# Minibinder design review: nitrogen regulation protein NR(I)

The target is nitrogen regulation protein NR(I) from Symmachiella dynata.

Target sequence: MSMKPFCDRADTLIANYNTQHTVLIIDDDPDITLCLEMVLANYDVNVIRDYGGHFGAWDAAQNTPDVIITDIAMPNGDGQLVLQSVKSEQQTADIPVLVLTGQRDESLASQLRQLGAACILYKPVHYQSLLNEILKHVPLRKLHGAMANSNRT

Starting binder sequence: PPEWLRRFRPFFARYKGQMPPEEVAATEELMERYANDQAGFTRAMKELSRNPAAVIAQLKRER

In silico complex, binder last:
């Protein structure tokens, strides 16, 4: 009986120390998702790229990523759907959602924070700044030398 | 139906009212086409999200 709690605890600590994290990027502009993936290629991270809020929210539920970066101004008007879906489900409600927007509107920003956005970032995107915000929410392990090159998929 | 599809159907039902009708129809057609191929469904749905007009036009040609 007591072996299960000890084994689970030890496995959890080892897994957290060596776990590859997952970042989900949702933006209808494939240049944005690609550029952020390329910046993240220096880290031991699994990157999932989506191009719309509906399937992006589904991927969030299926993959339970460690952080979600989502555009709010996507063409089908589904920009808030990611926040709505992720924050309404117990399994995903604690996942930090970083919102990208081209619109500097304090009313919109307040609404997004009320919906549960962890951070609001403004376009045009400075990818190093976005990476720095991601690192505040998930402890990505930086790769060095040859391993950084092999983490491309 | 496979477990992923049993989970996708209620998710889709919850949010399809916020989708353009042609994308709803395309999604339903892709669910049938890829019912036994979750990886294929995922790729097709990402392409639908990226280029809905092209995917919808292709599905119409194949009907």
């Amino acid at each position: 009986m007591s072996m299960k709690p000890f084994c689970d605890r030890a496995d959890t600590l080892i897994a957290n120390y060596n776990t590859q994290h997952t970042v989900l990027i949702i933006d209808d502009d494939p240049d944005i998702t690609l550029c952020l993936e390329m910046v993240l290629a220096n880290y031991d991270v699994n990157v999932i790229r989506d191009y719309g809020g509906h399937f992006g929210a589904w991927d969030a539920a299926q993959n339970t990523p460690d952080v979600i970066i989502t555009d709010i101004a996507m063409p089908n008007g589904d920009g808030q759907l990611v926040l709505q879906s992720v924050k309404s489900e117990q399994q995903t409600a604690d996942i930090p959602v970083l919102v990208l927007t081209g619109q500097r509107d304090e009313s919109l920003a307040s609404q997004l924070r009320q919906l549960g956005a962890a951070c609001i970032l403004y376009k045009p995107v400075h990818y190093q700044s976005l990476l720095n915000e991601i690192l505040k929410h998930v402890p990505l392990r930086k790769l060095h030398g040859a391993m950084a090159n092999s983490n491309r998929t | 139906p496979p477990e992923w599809l049993r989970r996708f159907r209620p998710f889709f039902a919850r949010y399809k009212g916020q989708m353009p009708p042609e994308e709803v129809a395309a999604t339903e057609e892709l669910m049938e086409r890829y019912a036994n191929d979750q990886a294929g469904f995922t790729r097709a749905m990402k392409e639908l999200s990226r280029n809905p007009a092209a995917v919808i036009a292709q599905l119409k040609r194949e009907r």

Every structure and binding outcome described here is a computed prediction, and none has been measured.

## The first helix and the target's W58 surface

The first candidate, F11→W/M45→V/S49→G, comes out far behind the starting design in the prediction. The binder's F11, in its first helix, lies against the target's A57 and W58; tryptophan keeps those partners and also reaches H54. In the binder's third helix, V45 still meets the target's F55, while G49 only grazes the target's Y51, where serine rested. The contacts change too little to explain so large a loss.

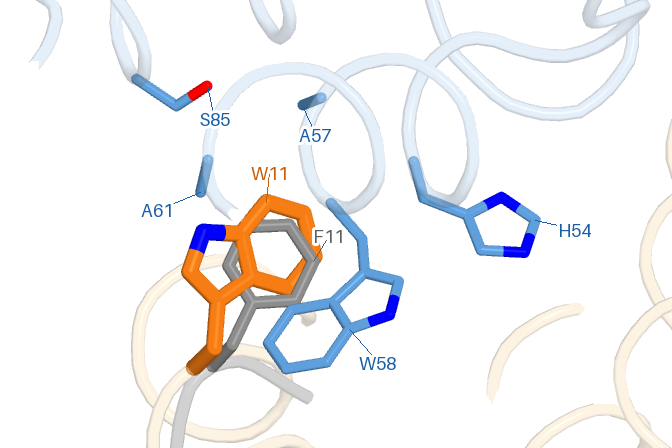
F11→W beside the target's H54, A57 and W58, with the old side chain in gray, the new one in orange and target residues in blue. Dashes in these pictures mark polar contacts in a single prediction; the text follows the consensus of the predictions, so the two can differ.

Y15→M/P20→L/S49→N is also a much poorer predicted binder. M15 stays on the target's L81, and N49 adds contact with the target's G52 and a backbone hydrogen bond to its N76. In the binder's loop, however, L20 gives up the proline's contact with N76, and the binder's E23 loses its hydrogen bond to the same residue. Removing a rigid proline may unsettle this edge of the interface.

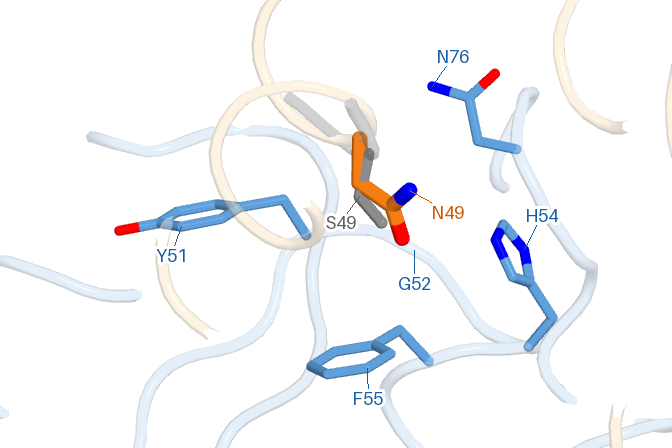
S49→N with the target's Y51, G52 and N76.

F11→A/R14→Q is predicted to impair binding severely, and the complex has no reliable modelled arrangement. Alanine removes the ring that covers the target's A57 and W58, and glutamine lacks the charge for the salt bridge between the binder's R14 and the target's E89. Either loss could weaken the first helix's hold.

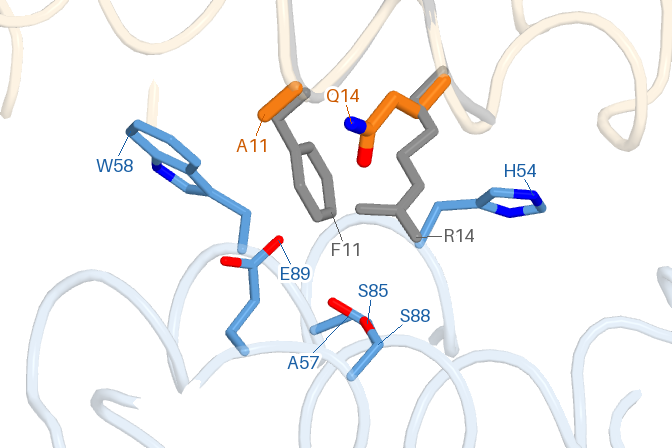
F11→A/R14→Q laid onto the starting design's pose, near the target's A57, W58 and E89.

By the score, F11→E/Q18→L/K46→Q is far inferior, again with no dependable placement. It puts a charge where the binder's F11 meets a nonpolar surface, and replaces the loop residue Q18, which only brushes the target. It also neutralizes the binder's K46, which forms salt bridges with the target's D50 and D59 and a hydrogen bond to the backbone of its R49. Burying an acid and losing those charge pairs are both plausible costs.

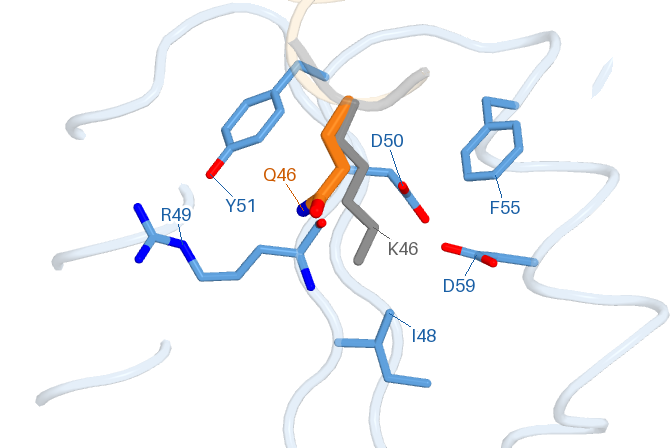
K46→Q laid onto the starting design's pose, near the target's R49, D50 and D59.

F8→I/E23→S falls far behind in the prediction, with its position on the target uncertain. In the starting design, the binder's F8 rests on the target's F55 and W58, and E23, in the second helix, hydrogen bonds to the target's N76. Isoleucine offers no flat aromatic face, and serine may be too short to reach N76.

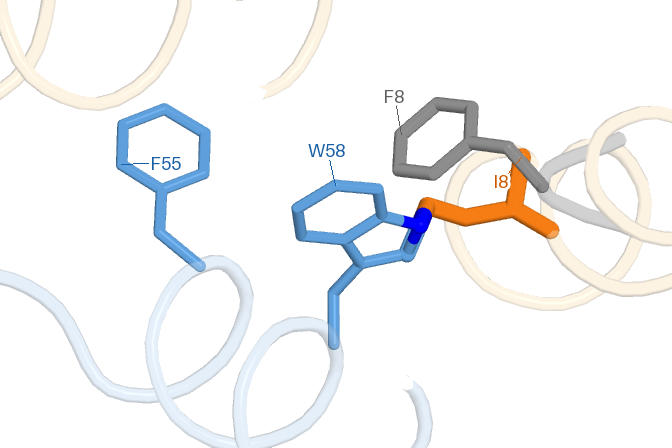
F8→I next to the target's F55 and W58.

## Around the target's H54 and F55

F12→H/S49→G is a better predicted binder and becomes the working design. The binder's F12 has no lasting contact with the target, whereas H12 lies against the target's H54 and hydrogen bonds to it. The binder's F8 now touches H54 too, although P20 slips off the target's N76. G49 only skims the target's Y51 and N76. A ring that can also hydrogen bond is an attractive explanation, but the glycine's share is unknown. Both mutations are carried forward.

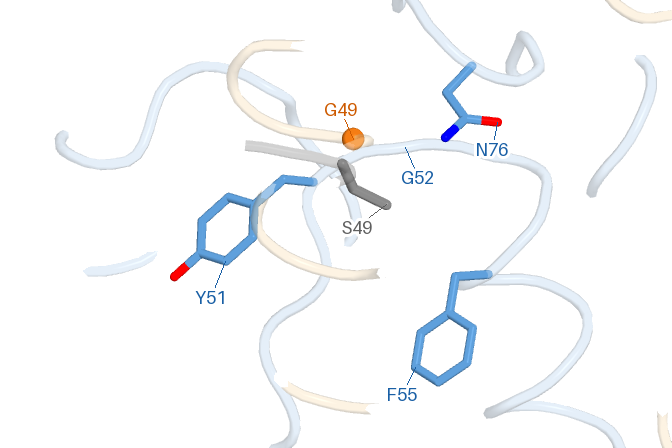
S49→G near the target's Y51 and N76.

Against this working design, F11→L/G49→A is far inferior by the score and cannot be placed with confidence. The binder's F11 now spans the target's H54, A57 and W58, so leucine may be too small for the surface despite being hydrophobic. Alanine adds a methyl group near the target's Y51 and N76, with an effect that cannot be separated.

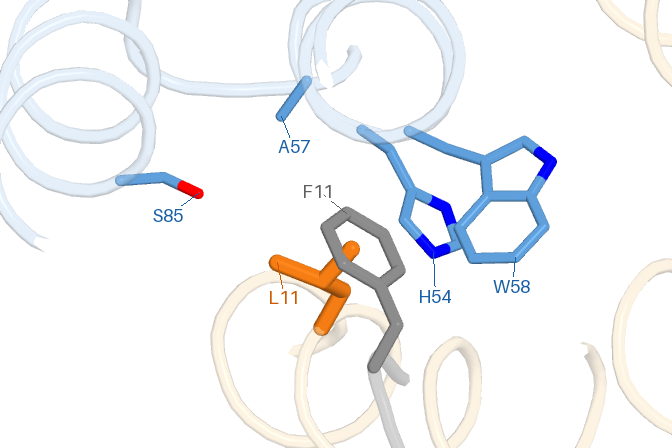
F11→L beside the target's H54, A57 and W58.

R14→N/F41→L is predicted to impair binding greatly. The short, neutral N14 loses the salt bridge to the target's E89, and L41, in the third helix, no longer reaches the target's F55 as phenylalanine does. The binder's Y15 gains contact with the target's H54, which apparently does not make up for the losses.

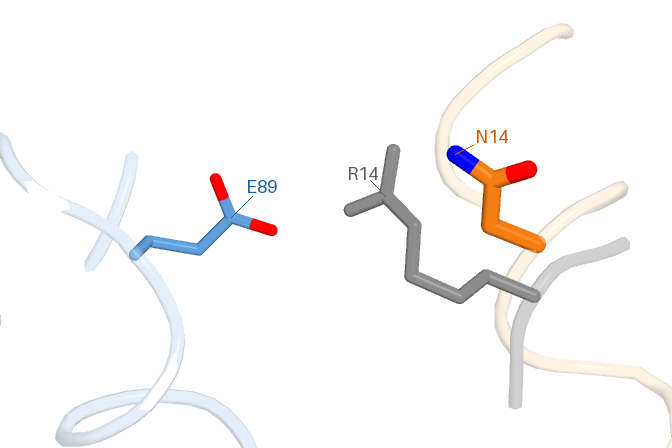
R14→N and the target's E89.

F11→W/Q38→R/G49→S comes out behind in the prediction. W11 keeps the same target partners as phenylalanine, R38 gives a previously unengaged third-helix position a hydrogen bond to the target's Q62, and S49 settles back on the target's Y51. The contacts look richer and so do not account for the decline.

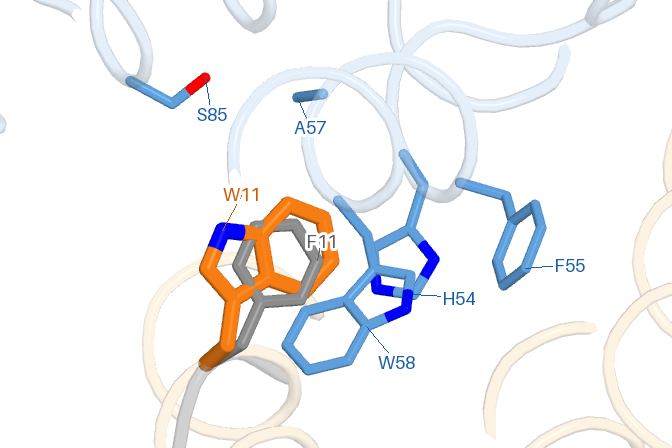
F11→W among the target's H54, F55, A57 and W58.

The candidate F11→V/L48→H is a much poorer predicted binder. Of the surface covered by phenylalanine, V11 retains only a faint contact with the target's W58. H48 loses the leucine's marginal contact with the target's N76. The binder's H12 also loses its hydrogen bond to the target's H54, even as Y15 gains contact there, suggesting that a small residue at 11 may disturb its neighbors.

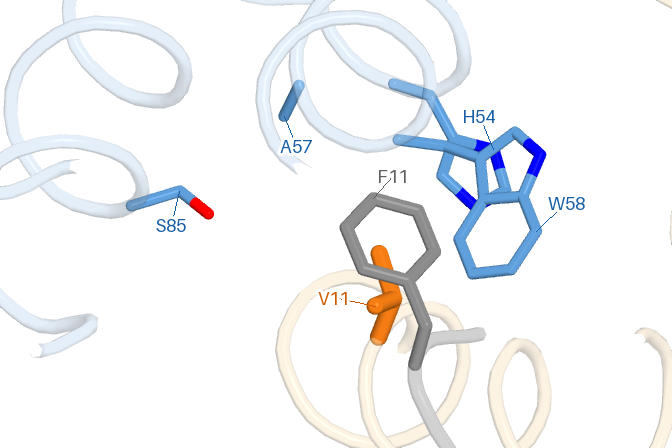
F11→V near the target's H54, A57 and W58.

F11→W/H12→F is inferior by the score. W11 again covers the target's H54, A57 and W58, but restoring phenylalanine at 12 removes both the hydrogen bond and the packing with H54. The binder's F8 also leaves H54, and F41 leaves the target's F55. This fits a useful role for H12, though tryptophan could contribute to the loss.

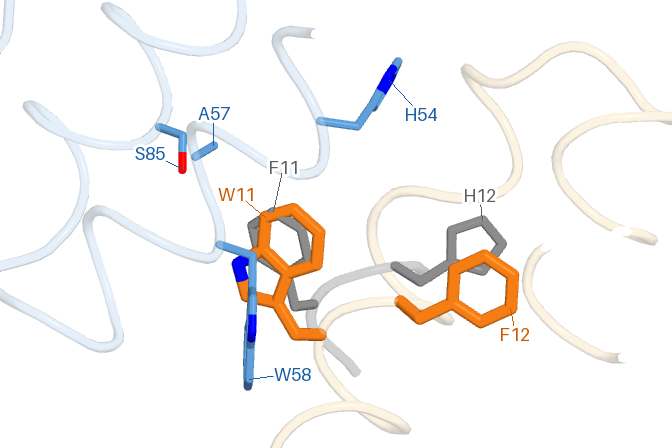
F11→W/H12→F with the target's H54, A57 and W58.

F8→I/R50→E is predicted to impair binding heavily and yields no trustworthy docked structure. It removes the binder's ring from the target's H54, F55 and W58, and reverses the charge of the third-helix arginine that lies on the target's Y51. Glutamate may be unwelcome in a region that includes the target's acidic D50, but the aromatic loss could matter as much.

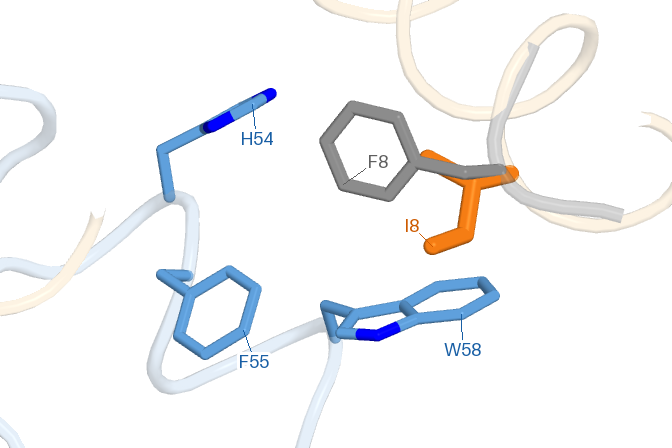
F8→I laid onto the working design's pose, beside the target's H54, F55 and W58.

F11→L/F41→W/P52→F ends up far behind in the prediction, its binding geometry unresolved. Leucine again replaces the ring on the target's H54, A57 and W58, while tryptophan enlarges the binder residue touching the target's F55. The binder's P52, in the fourth helix, has no stable target contact, so any effect there may act through the binder's own fold.

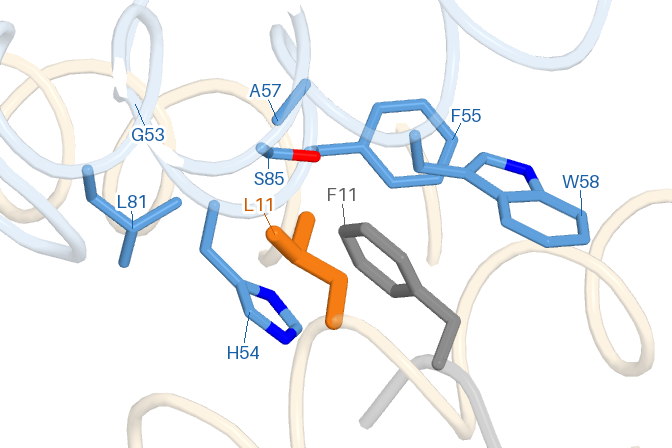
F11→L laid onto the working design's pose, near the target's H54, A57 and W58.

## The target's L81 helix and the flanking contacts

Y15→F/M19→L/T42→Y is predicted to improve binding, and all three mutations enter the working design. F15 keeps the tyrosine's contacts with the target's L81 and S85 and adds Q84; shedding the hydroxyl may let the ring sit more closely. In the loop, L19 takes over the methionine's contact with the target's H54. Y42 stays on the target's F55 and, being much longer than threonine, also hydrogen bonds to W58.

Elsewhere, the binder's R14 and R50 gain hydrogen bonds to the target's S88 and Y51, respectively. The binder's F8 withdraws from the target's H54 and F55, and F41 from F55. The gain belongs to the combination, since none of these mutations is tested alone.

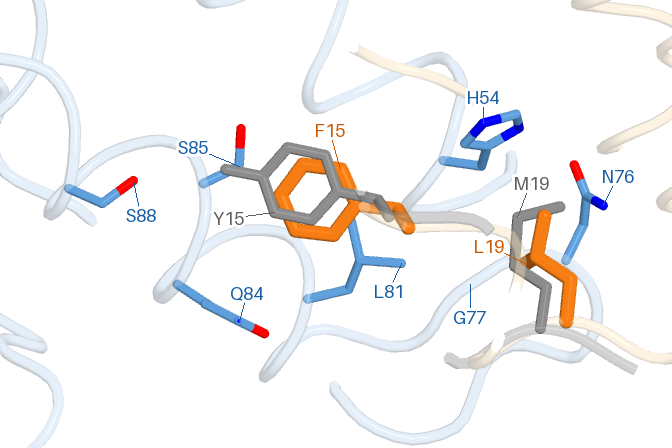
Y15→F/M19→L with the target's H54, L81, Q84 and S85.

Relative to the updated working design, F15→K/L19→N is a far poorer predicted binder, with no convincing bound arrangement. It swaps the ring on the target's L81, Q84 and S85 for a charged chain, and the leucine on the target's H54 for a polar amide. Both sites probably favor nonpolar cover.

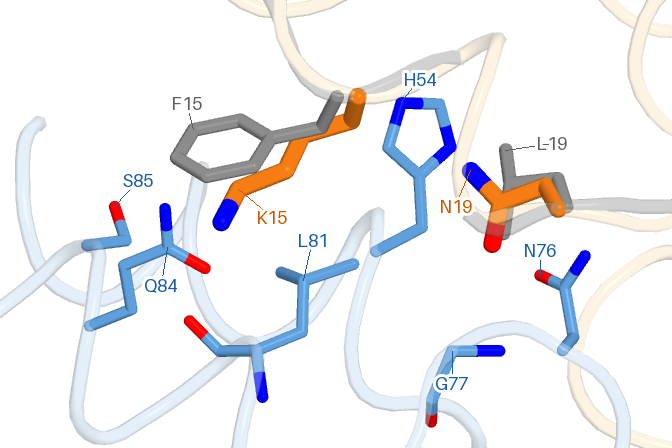
F15→K/L19→N laid onto the working design's pose, near the target's H54, L81, Q84 and S85.

The score rates P20→W/K46→I inferior. The binder's P20 just brushes the target's P75, and tryptophan finds no lasting partner. I46 preserves packing on the target's Y51 and F55 but cannot form the lysine's salt bridge to D50 or its hydrogen bond to the R49 backbone. Contacts with the target's N76 rearrange: the binder's L19 and L48 engage it, and E23 shifts its hydrogen bond to the backbone. Packing alone seems an incomplete substitute for lysine.

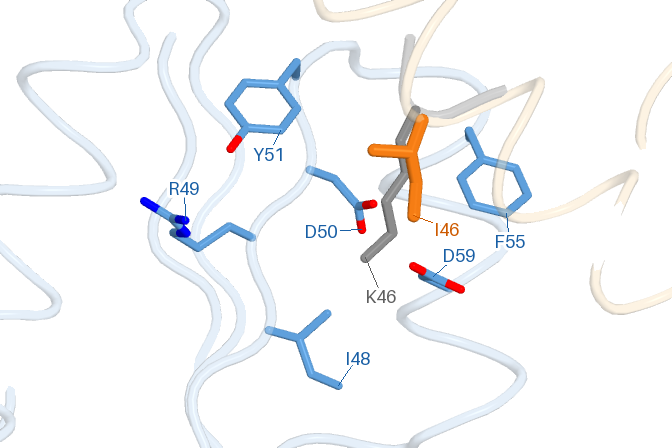
K46→I among the target's R49, D50, Y51 and F55.

R7→Y/F8→L/F15→L comes out far behind in the prediction. The binder's R7 lies along the target's W58 and hydrogen bonds to Q62, whereas tyrosine merely grazes W58. L8 still touches W58, and L15 keeps the target's L81 and S85 while trading Q84 for H54. The binder's F11 loses H54, and Q18 loses its hydrogen bond to Q84. New contacts from the binder's E23 and L48 to the target's N76 apparently cannot offset a weakened first helix.

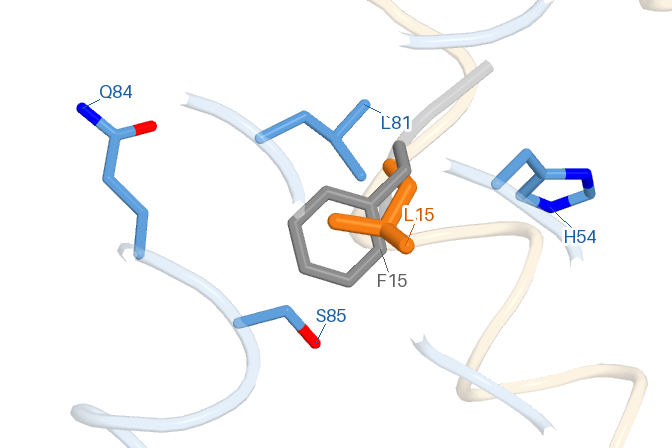
F15→L beside the target's H54, L81, Q84 and S85.

## The whole interface

The best design carries F12→H/Y15→F/M19→L/T42→Y/S49→G. It is a far better predicted binder than the starting design, and its interface is modelled with confidence.

Final binder sequence: PPEWLRRFRPFHARFKGQLPPEEVAATEELMERYANDQAGFYRAMKELGRNPAAVIAQLKRER

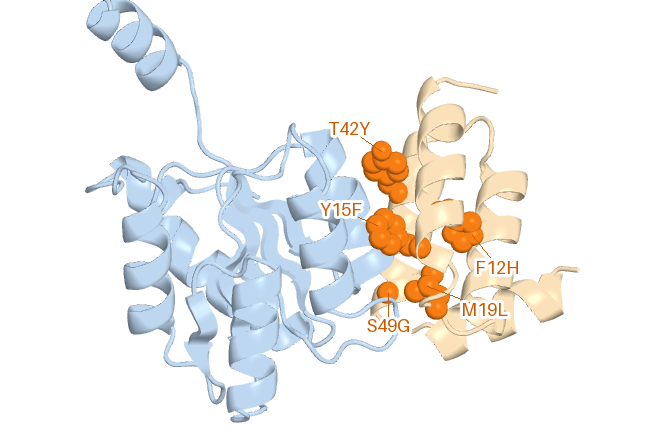
The final complex, with the target in pale blue, the binder in pale orange and the side chains that differ from the start as orange spheres.

The predictions favor aromatic and nonpolar cover over the target's H54, F55, A57, W58 and L81. On the binder, that means phenylalanine at 8, 11 and 15, with L19 on the target's H54 and Y42 and M45 on its F55. Ring residues that can also hydrogen bond appear to suit the binder's positions 12 and 42, where histidine pairs with the target's H54 and tyrosine with its W58.

Around that core, the predictions favor long polar side chains. The binder's R7 reaches the target's Q62, R14 its S88 and E89, Q18 its Q84, E23 its N76, K46 its R49 backbone and D50, and R50 its Y51. Glycine is accommodated at the binder's position 49.

Every candidate changes several residues, so these preferences are inferences. With that caution, the predictions argue against aliphatic or charged replacements for the binder's interface phenylalanines, against tryptophan at 11, against bulky residues in place of P20, and against removing the positive charge at 7, 14, 46 or 50.